# Exploring a minibinder's interface with ribosomal protein bS20

The starting design is an 83-residue, three-helix minibinder that lays its first two helices against a helical face of bS20, a small ribosomal subunit protein from Thermodesulfobacteriota. All structures and binding effects described here come from computation, not measurement.

Target sequence: MANHKSALKRARQNDVKRVRNKAAKTRVRSAVKEIRSAVAENQVEKVAQAFPSVVSTIQRTASKGTIHKRNAARKVSRLARQINKATAPR

Starting binder: DEDEEEEYEEILEAAIELYSIMKEFVKRVKLNKGEKKILRIMFYQMYEALAAFADYLESSGDEDFKEMRKVAEQWKELAEELQ

Predicted complex (target, then binder):
Amino acid sequence: MANHKSALKRARQNDVKRVRNKAAKTRVRSAVKEIRSAVAENQVEKVAQAFPSVVSTIQRTASKGTIHKRNAARKVSRLARQINKATAPR
Amino acid sequence: DEDEEEEYEEILEAAIELYSIMKEFVKRVKLNKGEKKILRIMFYQMYEALAAFADYLESSGDEDFKEMRKVAEQWKELAEELQ
Repeated sequence: MANHKSALKRARQNDVKRVRNKAAKTRVRSAVKEIRSAVAENQVEKVAQAFPSVVSTIQRTASKGTIHKRNAARKVSRLARQINKATAPR
Repeated sequence: DEDEEEEYEEILEAAIELYSIMKEFVKRVKLNKGEKKILRIMFYQMYEALAAFADYLESSGDEDFKEMRKVAEQWKELAEELQ
């Protein structure tokens, strides 16, 4: 019954990941779920209705993402911040 | 800002997952000619979007362009199989 792992620590980590991924992940995940549902029911019209939003999201991300910061520097900075967070007492 | 790195990975994972779903779907279900045409157009649009994304990743030096381009070509082949 008692979980010795901190439930607060896990909930906080989940919140950070969700905030960082929220915009694109939510749109893409919703479309994938709709398409999977429509496929399970053989509803070609619903597949056709949900599919364009995935394409639009990919096109938009590719267009806007080209202006974003350098990937290598971002990966290094993210690792350093996670290490600092892990050693910082609450 | 820092979320875009993970957005690329999420998009790639979604494209792979959808490819698997659609490949099974078109093999399992008998589609009429109108349905095939609609899906073929959409699969090709998916290919175009992913190919453009792969070109961007390559010009940015991001190693993920190879996998993105490979997935884009799978979508193109899927569209062509659906004639």

The middle of the interface is hydrophobic. Binder Leu18 rests against target Val32, Ile35 and Val54, while binder Met22, Met42, Phe43, Met46 and Trp75 surround target Phe51. At one end, binder Phe25 covers target Val39, Asn42 and Val44. At the other, the binder's acidic opening turns face a basic stretch around target Arg20 and Lys25.

Each round mutates the reference, meaning the best binder so far, and is judged against it.

## Round 1: E5Y

Binder Glu5, early in helix 1, has no lasting contact with the target. Following E5Y, the binder is predicted to hold bS20 about as tightly as the reference does. The pose shifts, but the tyrosine only grazes target Arg70, probably burying too little of its ring to matter.

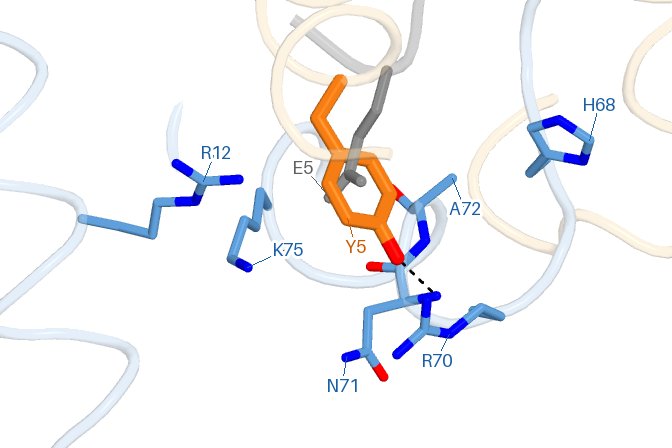
E5Y, with the old side chain in gray, the new one in orange, and target residues including His68, Arg70 and Asn71 in blue. Each close-up shows one of several predicted models, with close polar atoms joined by dashes; a bond that most other predictions lack is treated as absent in the text.

## Round 2: Y8L

Binder Tyr8, a turn further along, also lacks a steady partner. The Y8L variant comes out level in predicted affinity. Leucine finds no partner either, which may explain why the exchange goes unnoticed.

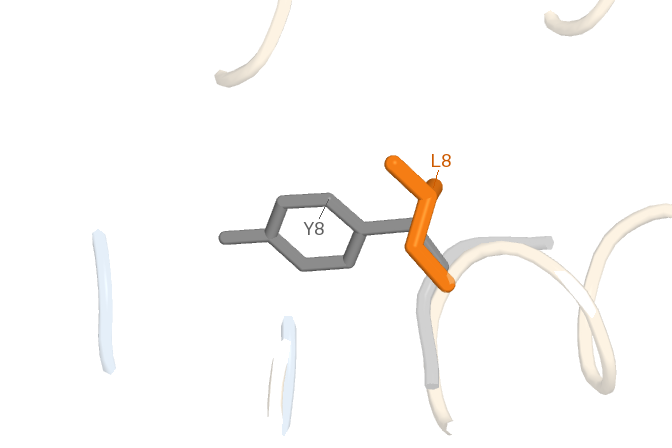
Y8L, with no target residue near enough to be drawn.

## Round 3: D3E+Y56W

Binder Asp3 forms a salt bridge with target Arg20, and Tyr56, on binder helix 2, leans on target Gly65. D3E+Y56W is likely a wash. In a shifted pose, Glu3 gives up the bridge, while Trp56 contacts target Gly65 and Thr66 and hydrogen-bonds to the Gly65 backbone. The effects could cancel, or both could be small.

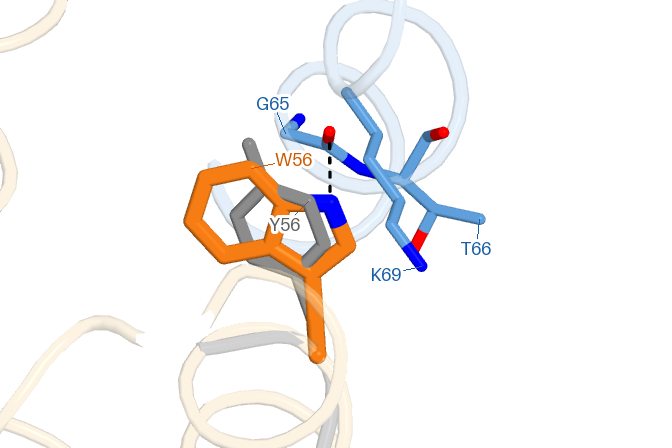
Y56W beside target Gly65, Thr66 and Lys69.

## Round 4: E17L+L50A

Glu17, on binder helix 1, pairs with target Arg36, and Leu50, on helix 2, touches target Ile58. The computed verdict on this variant is inconsequential. Leu17 now lies against Arg36, and Ala50 scarcely reaches Ile58. Arginine offers a hydrocarbon stem as well as a charge, so new packing may offset what is lost.

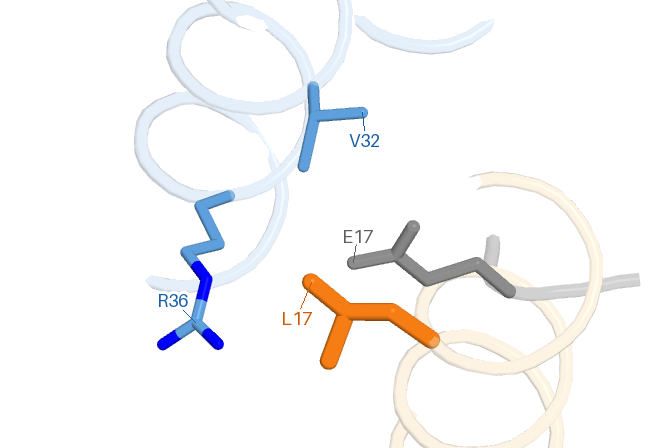
E17L with target Val32 and Arg36.

## Round 5: E2Y

Binder Glu2 only brushes target Arg20. Were the binder to take on E2Y, the expected result would be no real change in binding. The pose moves and the tyrosine makes no steady contact, suggesting that this tip of helix 1 offers a ring little to rest on.

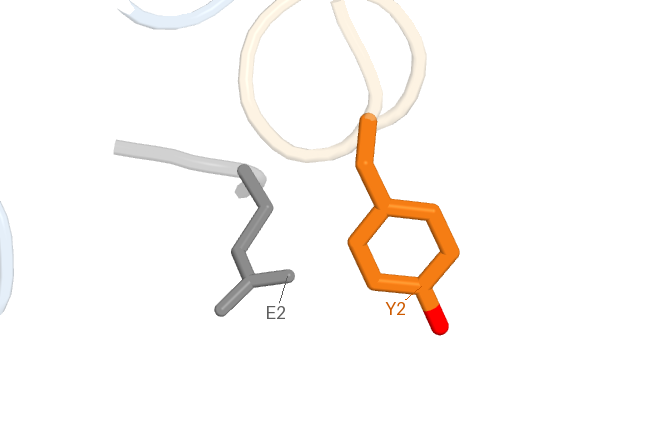
E2Y, with no target residue within drawing range.

## Round 6: E4D

Binder Glu4 sits just within reach of target Lys64. Predicted affinity with E4D is essentially unaltered. The shorter aspartate keeps both the charge and the marginal contact. The shifted pose lets binder Glu7 form a salt bridge with Lys64, without evident benefit.

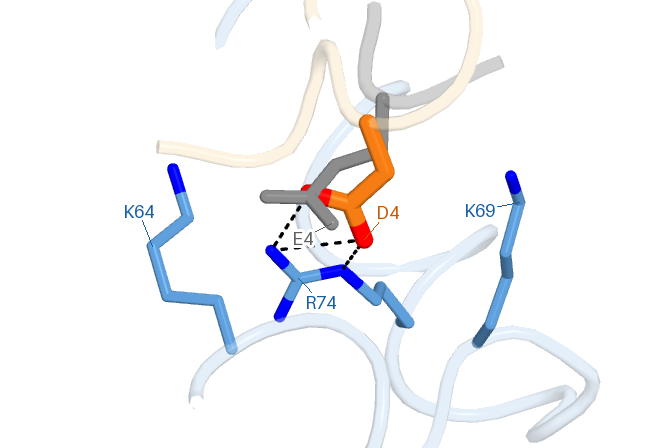
E4D with target Lys64, Lys69 and Arg74.

## Round 7: D3E

This time binder Asp3, the partner of target Arg20, is lengthened on its own. Following D3E, modelled binding is about as tight as before. The pose shifts, the salt bridge disappears and Glu3 merely skims target Asn21, so that bridge appears dispensable. The starting design is still the reference.

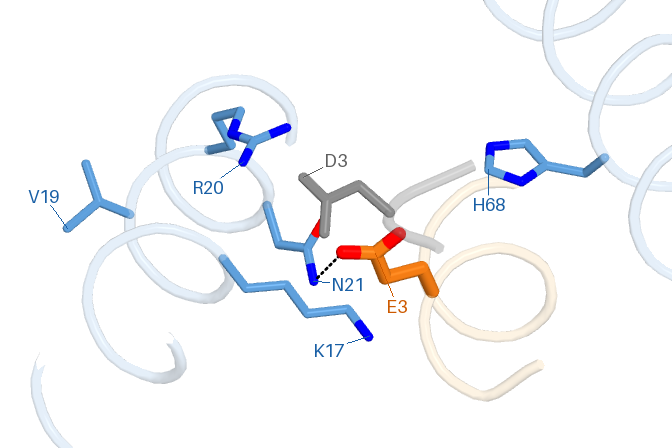
D3E near target Lys17, Arg20 and Asn21.

## Round 8: E7M

Binder Glu7 holds its charged side chain against target Ala24. The E7M variant shows a predicted affinity gain and becomes the reference.

In the adjusted pose, Met7 fits against target Asn21, Lys25 and Thr61. Binder Glu6 also gains a salt bridge with Lys25, and binder Glu10 reaches target Arg29. A flexible, nonpolar side chain probably suits the lysine stem and threonine methyl group better than a carboxylate, which is costly to pull out of water.

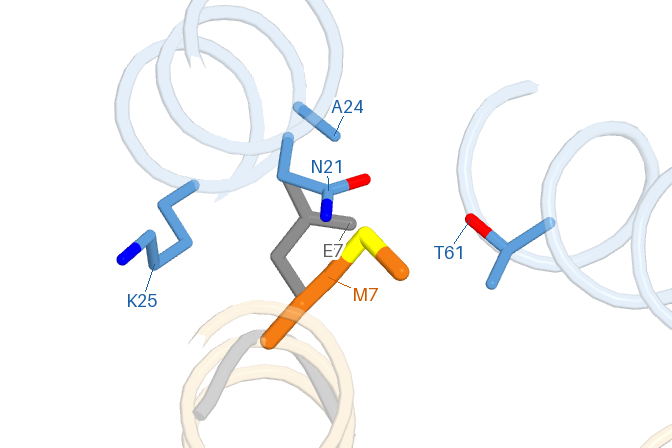
E7M among target Asn21, Ala24, Lys25 and Thr61.

## Round 9: F25V+A49L

In the new reference, Phe25 on binder helix 1 spans target Val39, Asn42, Val44 and Val47, while Ala49 on helix 2 meets target Ile58 and Gln59. F25V+A49L is predicted to be a large setback, and it is dropped.

Val25 retains only Val39, and Leu49 keeps alanine's partners. The pose shifts, separating binder Val29, Met46 and Leu50 from target Asn42, Val54 and Ile58, respectively. Valine is small and favors helices poorly, while leucine may crowd a spot sized for alanine. Either mutation, or both, could be responsible.

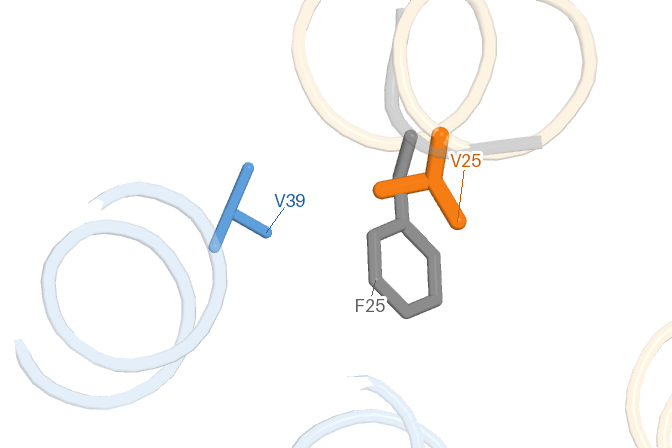
F25V with target Val39.

## Round 10: F25L+Y56W

Binder Phe25 covers that same valine-rich patch, and binder Tyr56 rests on target Gly65. The modelled verdict on F25L+Y56W is neutral. The pose moves, Leu25 keeps only target Val39, and Trp56 touches target Gly65 and Ile67. Leucine gives up the same partners that valine did, so those lost contacts alone seem not to explain round 9.

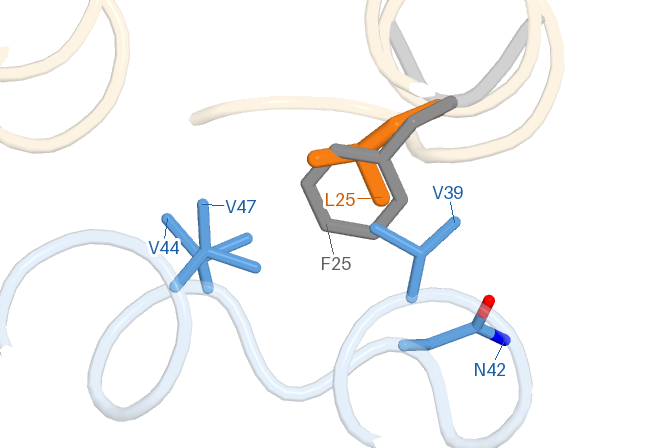
F25L with target Val39, Asn42, Val44 and Val47.

## Round 11: E4D+M42L

Binder Glu4 now forms a salt bridge with target Lys17, and Met42 on helix 2 lies across target Ala48, Phe51 and Pro52. Were both mutations adopted, predicted binding would hardly change. Asp4 preserves the bridge and Leu42 keeps methionine's neighbors, so similar chemistry appears to do the same job.

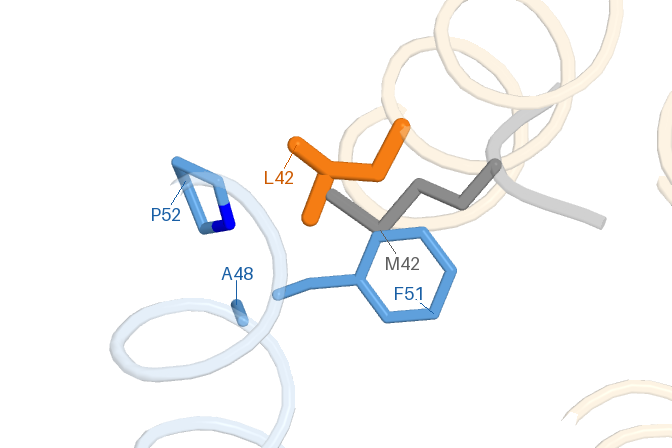
M42L against target Ala48, Phe51 and Pro52.

## Round 12: D1S+Y56R

Asp1, at the binder's tip, grazes target Lys17, and binder Tyr56 still sits on target Gly65. Following D1S+Y56R, the design is predicted to bind more tightly, and both mutations join E7M in the reference.

Ser1 has no steady contact, whereas Arg56 hydrogen-bonds to the backbone of target Ala62. The pose shifts, bringing binder Met42 onto target Val47 but drawing binder Met7 away from target Asn21 and Thr61. Arginine's long reach and hydrogen-bond donors plausibly suit the backbone carbonyls near the end of this target helix, though its effect cannot be separated from that of D1S.

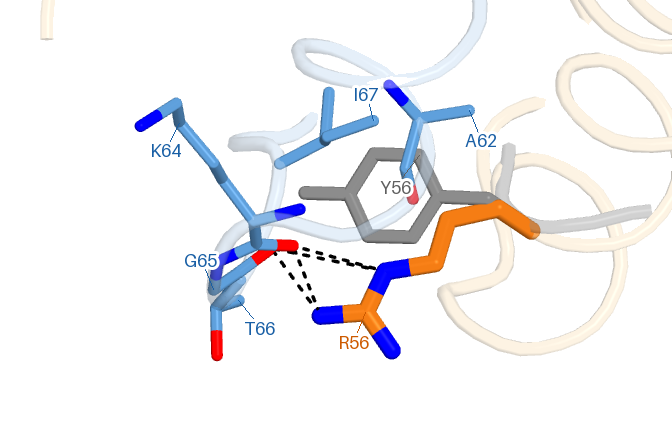
Y56R near target Ala62, Lys64 and Gly65.

## Round 13: D3E

Binder Asp3 now makes only glancing contact with target Arg18, Asn21 and Lys25. The D3E variant gives parity in predicted affinity. Glu3 stays loosely associated with Arg18 and Asn21, again suggesting that the length of this acid matters little.

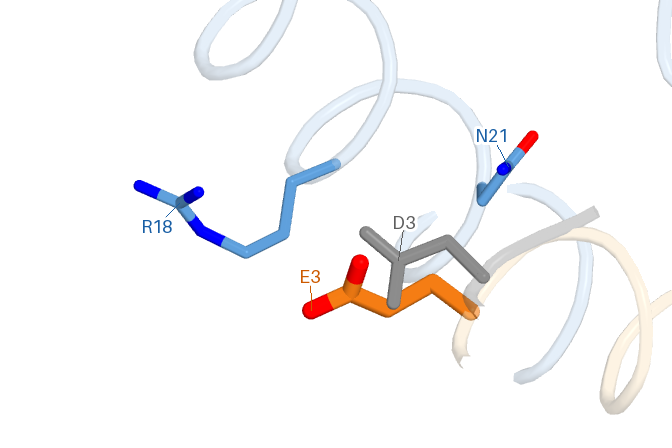
D3E with target Arg18 and Asn21.

## Round 14: E4D+F25L

Binder Glu4 lightly touches target Asn21, Thr66 and His68, while binder Phe25 covers target Val39, Asn42 and Val44. E4D+F25L is expected to make little difference. Asp4 hydrogen-bonds to Asn21, and Leu25 again holds only Val39. Leucine has now been tolerated alongside different mutations, so an aromatic ring seems optional here.

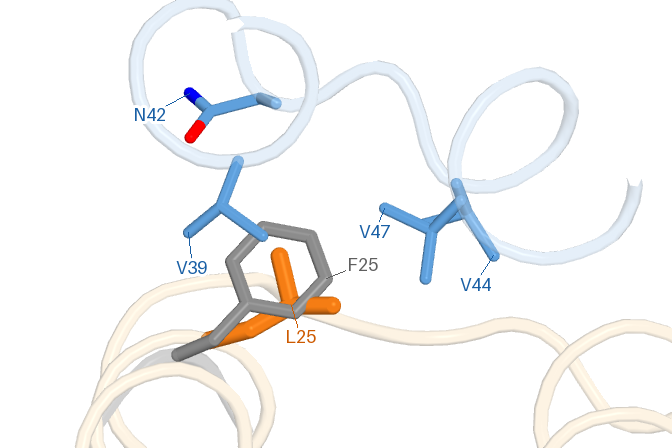
F25L beside target Val39, Asn42, Val44 and Val47.

## Round 15: E9Q+E17Q

Binder Glu9 and Glu17 form salt bridges with target Arg74 and Arg36, respectively. Neutralizing both is computed to be inconsequential. Gln9 loses steady contact, while Gln17 hydrogen-bonds to Arg36. Salt bridges often yield little net energy because water competes for the charges, which may be the case here.

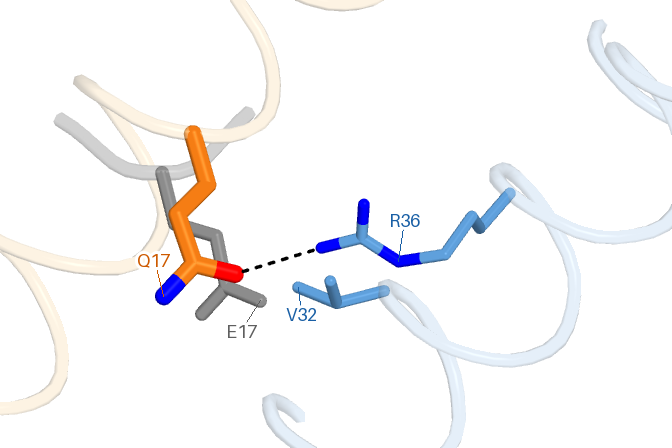
E17Q with target Val32 and Arg36.

## Round 16: E10F+F53L

Binder Glu10 lies along target Lys25 and Arg29, pairing with the arginine's charge. Phe53, on binder helix 2, contacts target Thr61, Ala62 and Ile67. With E10F+F53L, the predicted result is an improvement in binding, and both mutations enter the reference.

In the shifted pose, Phe10 trades the salt bridge for contact with target Val28 while staying against Lys25 and Arg29. Leu53 keeps Thr61 and Ala62 and exchanges Ile67 for target Ile58. The ring may exploit nonpolar surface beneath the basic side chains, and leucine may fit closer to the central patch. Neither can be credited alone.

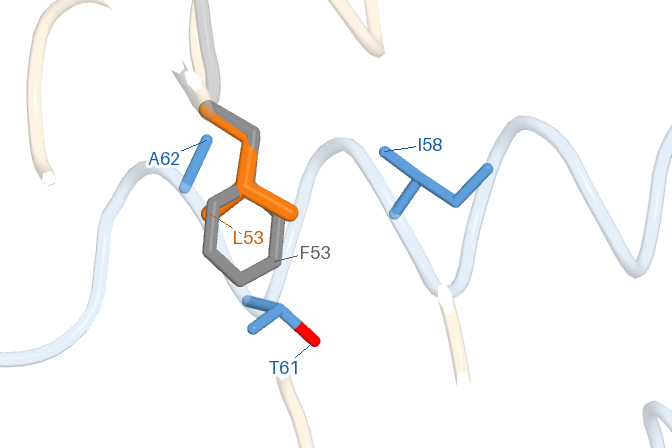
F53L against target Ile58, Thr61 and Ala62.

## Round 17: D3E+L39F

Binder Asp3 skims target Arg18 and Asn21, and Leu39 on helix 2 touches target Val44. Modelled affinity for D3E+L39F is about unchanged, so the reference stands. As the pose shifts, Glu3 meets Arg18 and makes a backbone hydrogen bond with Asn21, while Phe39 adds target Val47. The contacts do not explain why no gain follows.

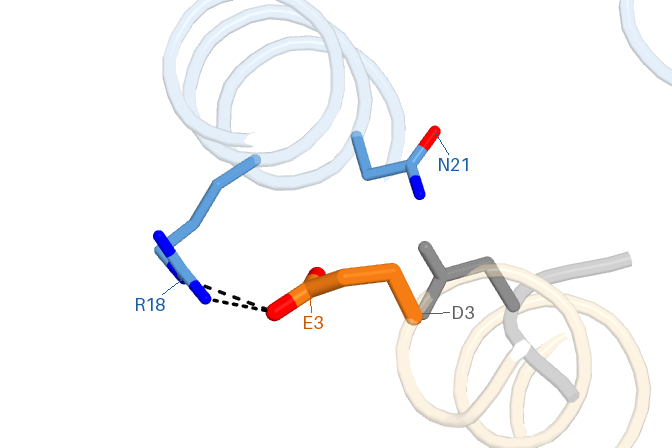
D3E beside target Arg18 and Asn21.

## Round 18: E35A+D55N

On binder helix 2, Glu35 rests against target Val44, and Asp55 has no regular partner. Following E35A+D55N, the binder is expected to match the reference, which is retained. Ala35 still reaches Val44 and Asn55 remains unengaged, so neither charge appears necessary.

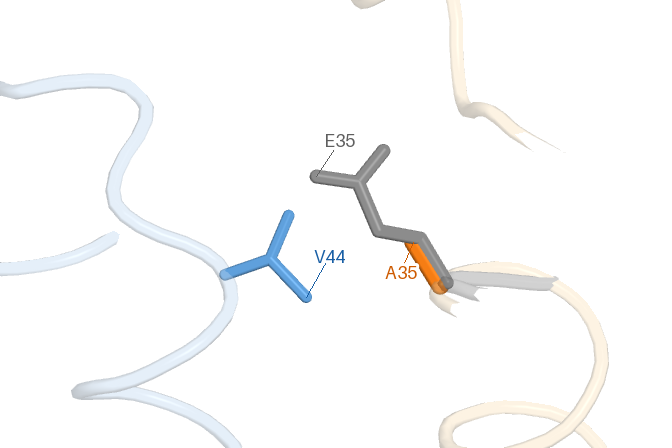
E35A with target Val44.

## The resulting design

The best design is the one from round 16, carrying D1S+E7M+E10F+F53L+Y56R. It is predicted to bind far better than the starting design, and its interface is modelled with confidence.

Final binder: SEDEEEMYEFILEAAIELYSIMKEFVKRVKLNKGEKKILRIMFYQMYEALAALADRLESSGDEDFKEMRKVAEQWKELAEELQ

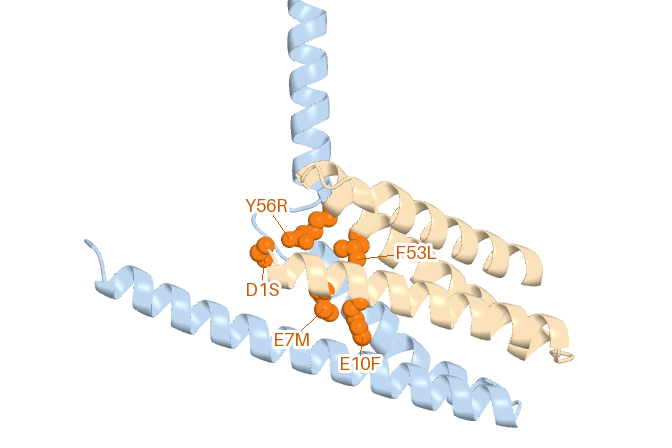
The final complex, with the target in pale blue, the binder in pale orange, and side chains that differ from the start as orange spheres.

## What bS20 wants from a binder

The predictions favor a broad hydrophobic face. Binder Ile11, Leu18, Ile21, Met22, Met42, Phe43, Met46 and Trp75 cover the target surface formed by Val32, Ile35, Val39, Val47, Phe51 and Ile58. Most were never mutated, so their importance is inferred from structure.

They also favor extending that face toward target Lys25, Val28 and Arg29 with nonpolar side chains in place of acids, even though this region is basic. Methionine at binder position 7 has the clearest support. Phenylalanine at 10 is favored together with leucine at 53, and arginine at 56, which finally hydrogen-bonds to the backbone of target Lys64, together with serine at 1.

Binder position 25 accepts phenylalanine or leucine, and position 49 is safest left small: the combination to avoid is valine at 25 with leucine at 49. The predictions offer little reward for swapping one acid for another near the binder's N-terminus, or for adding rings where they find no target surface to cover.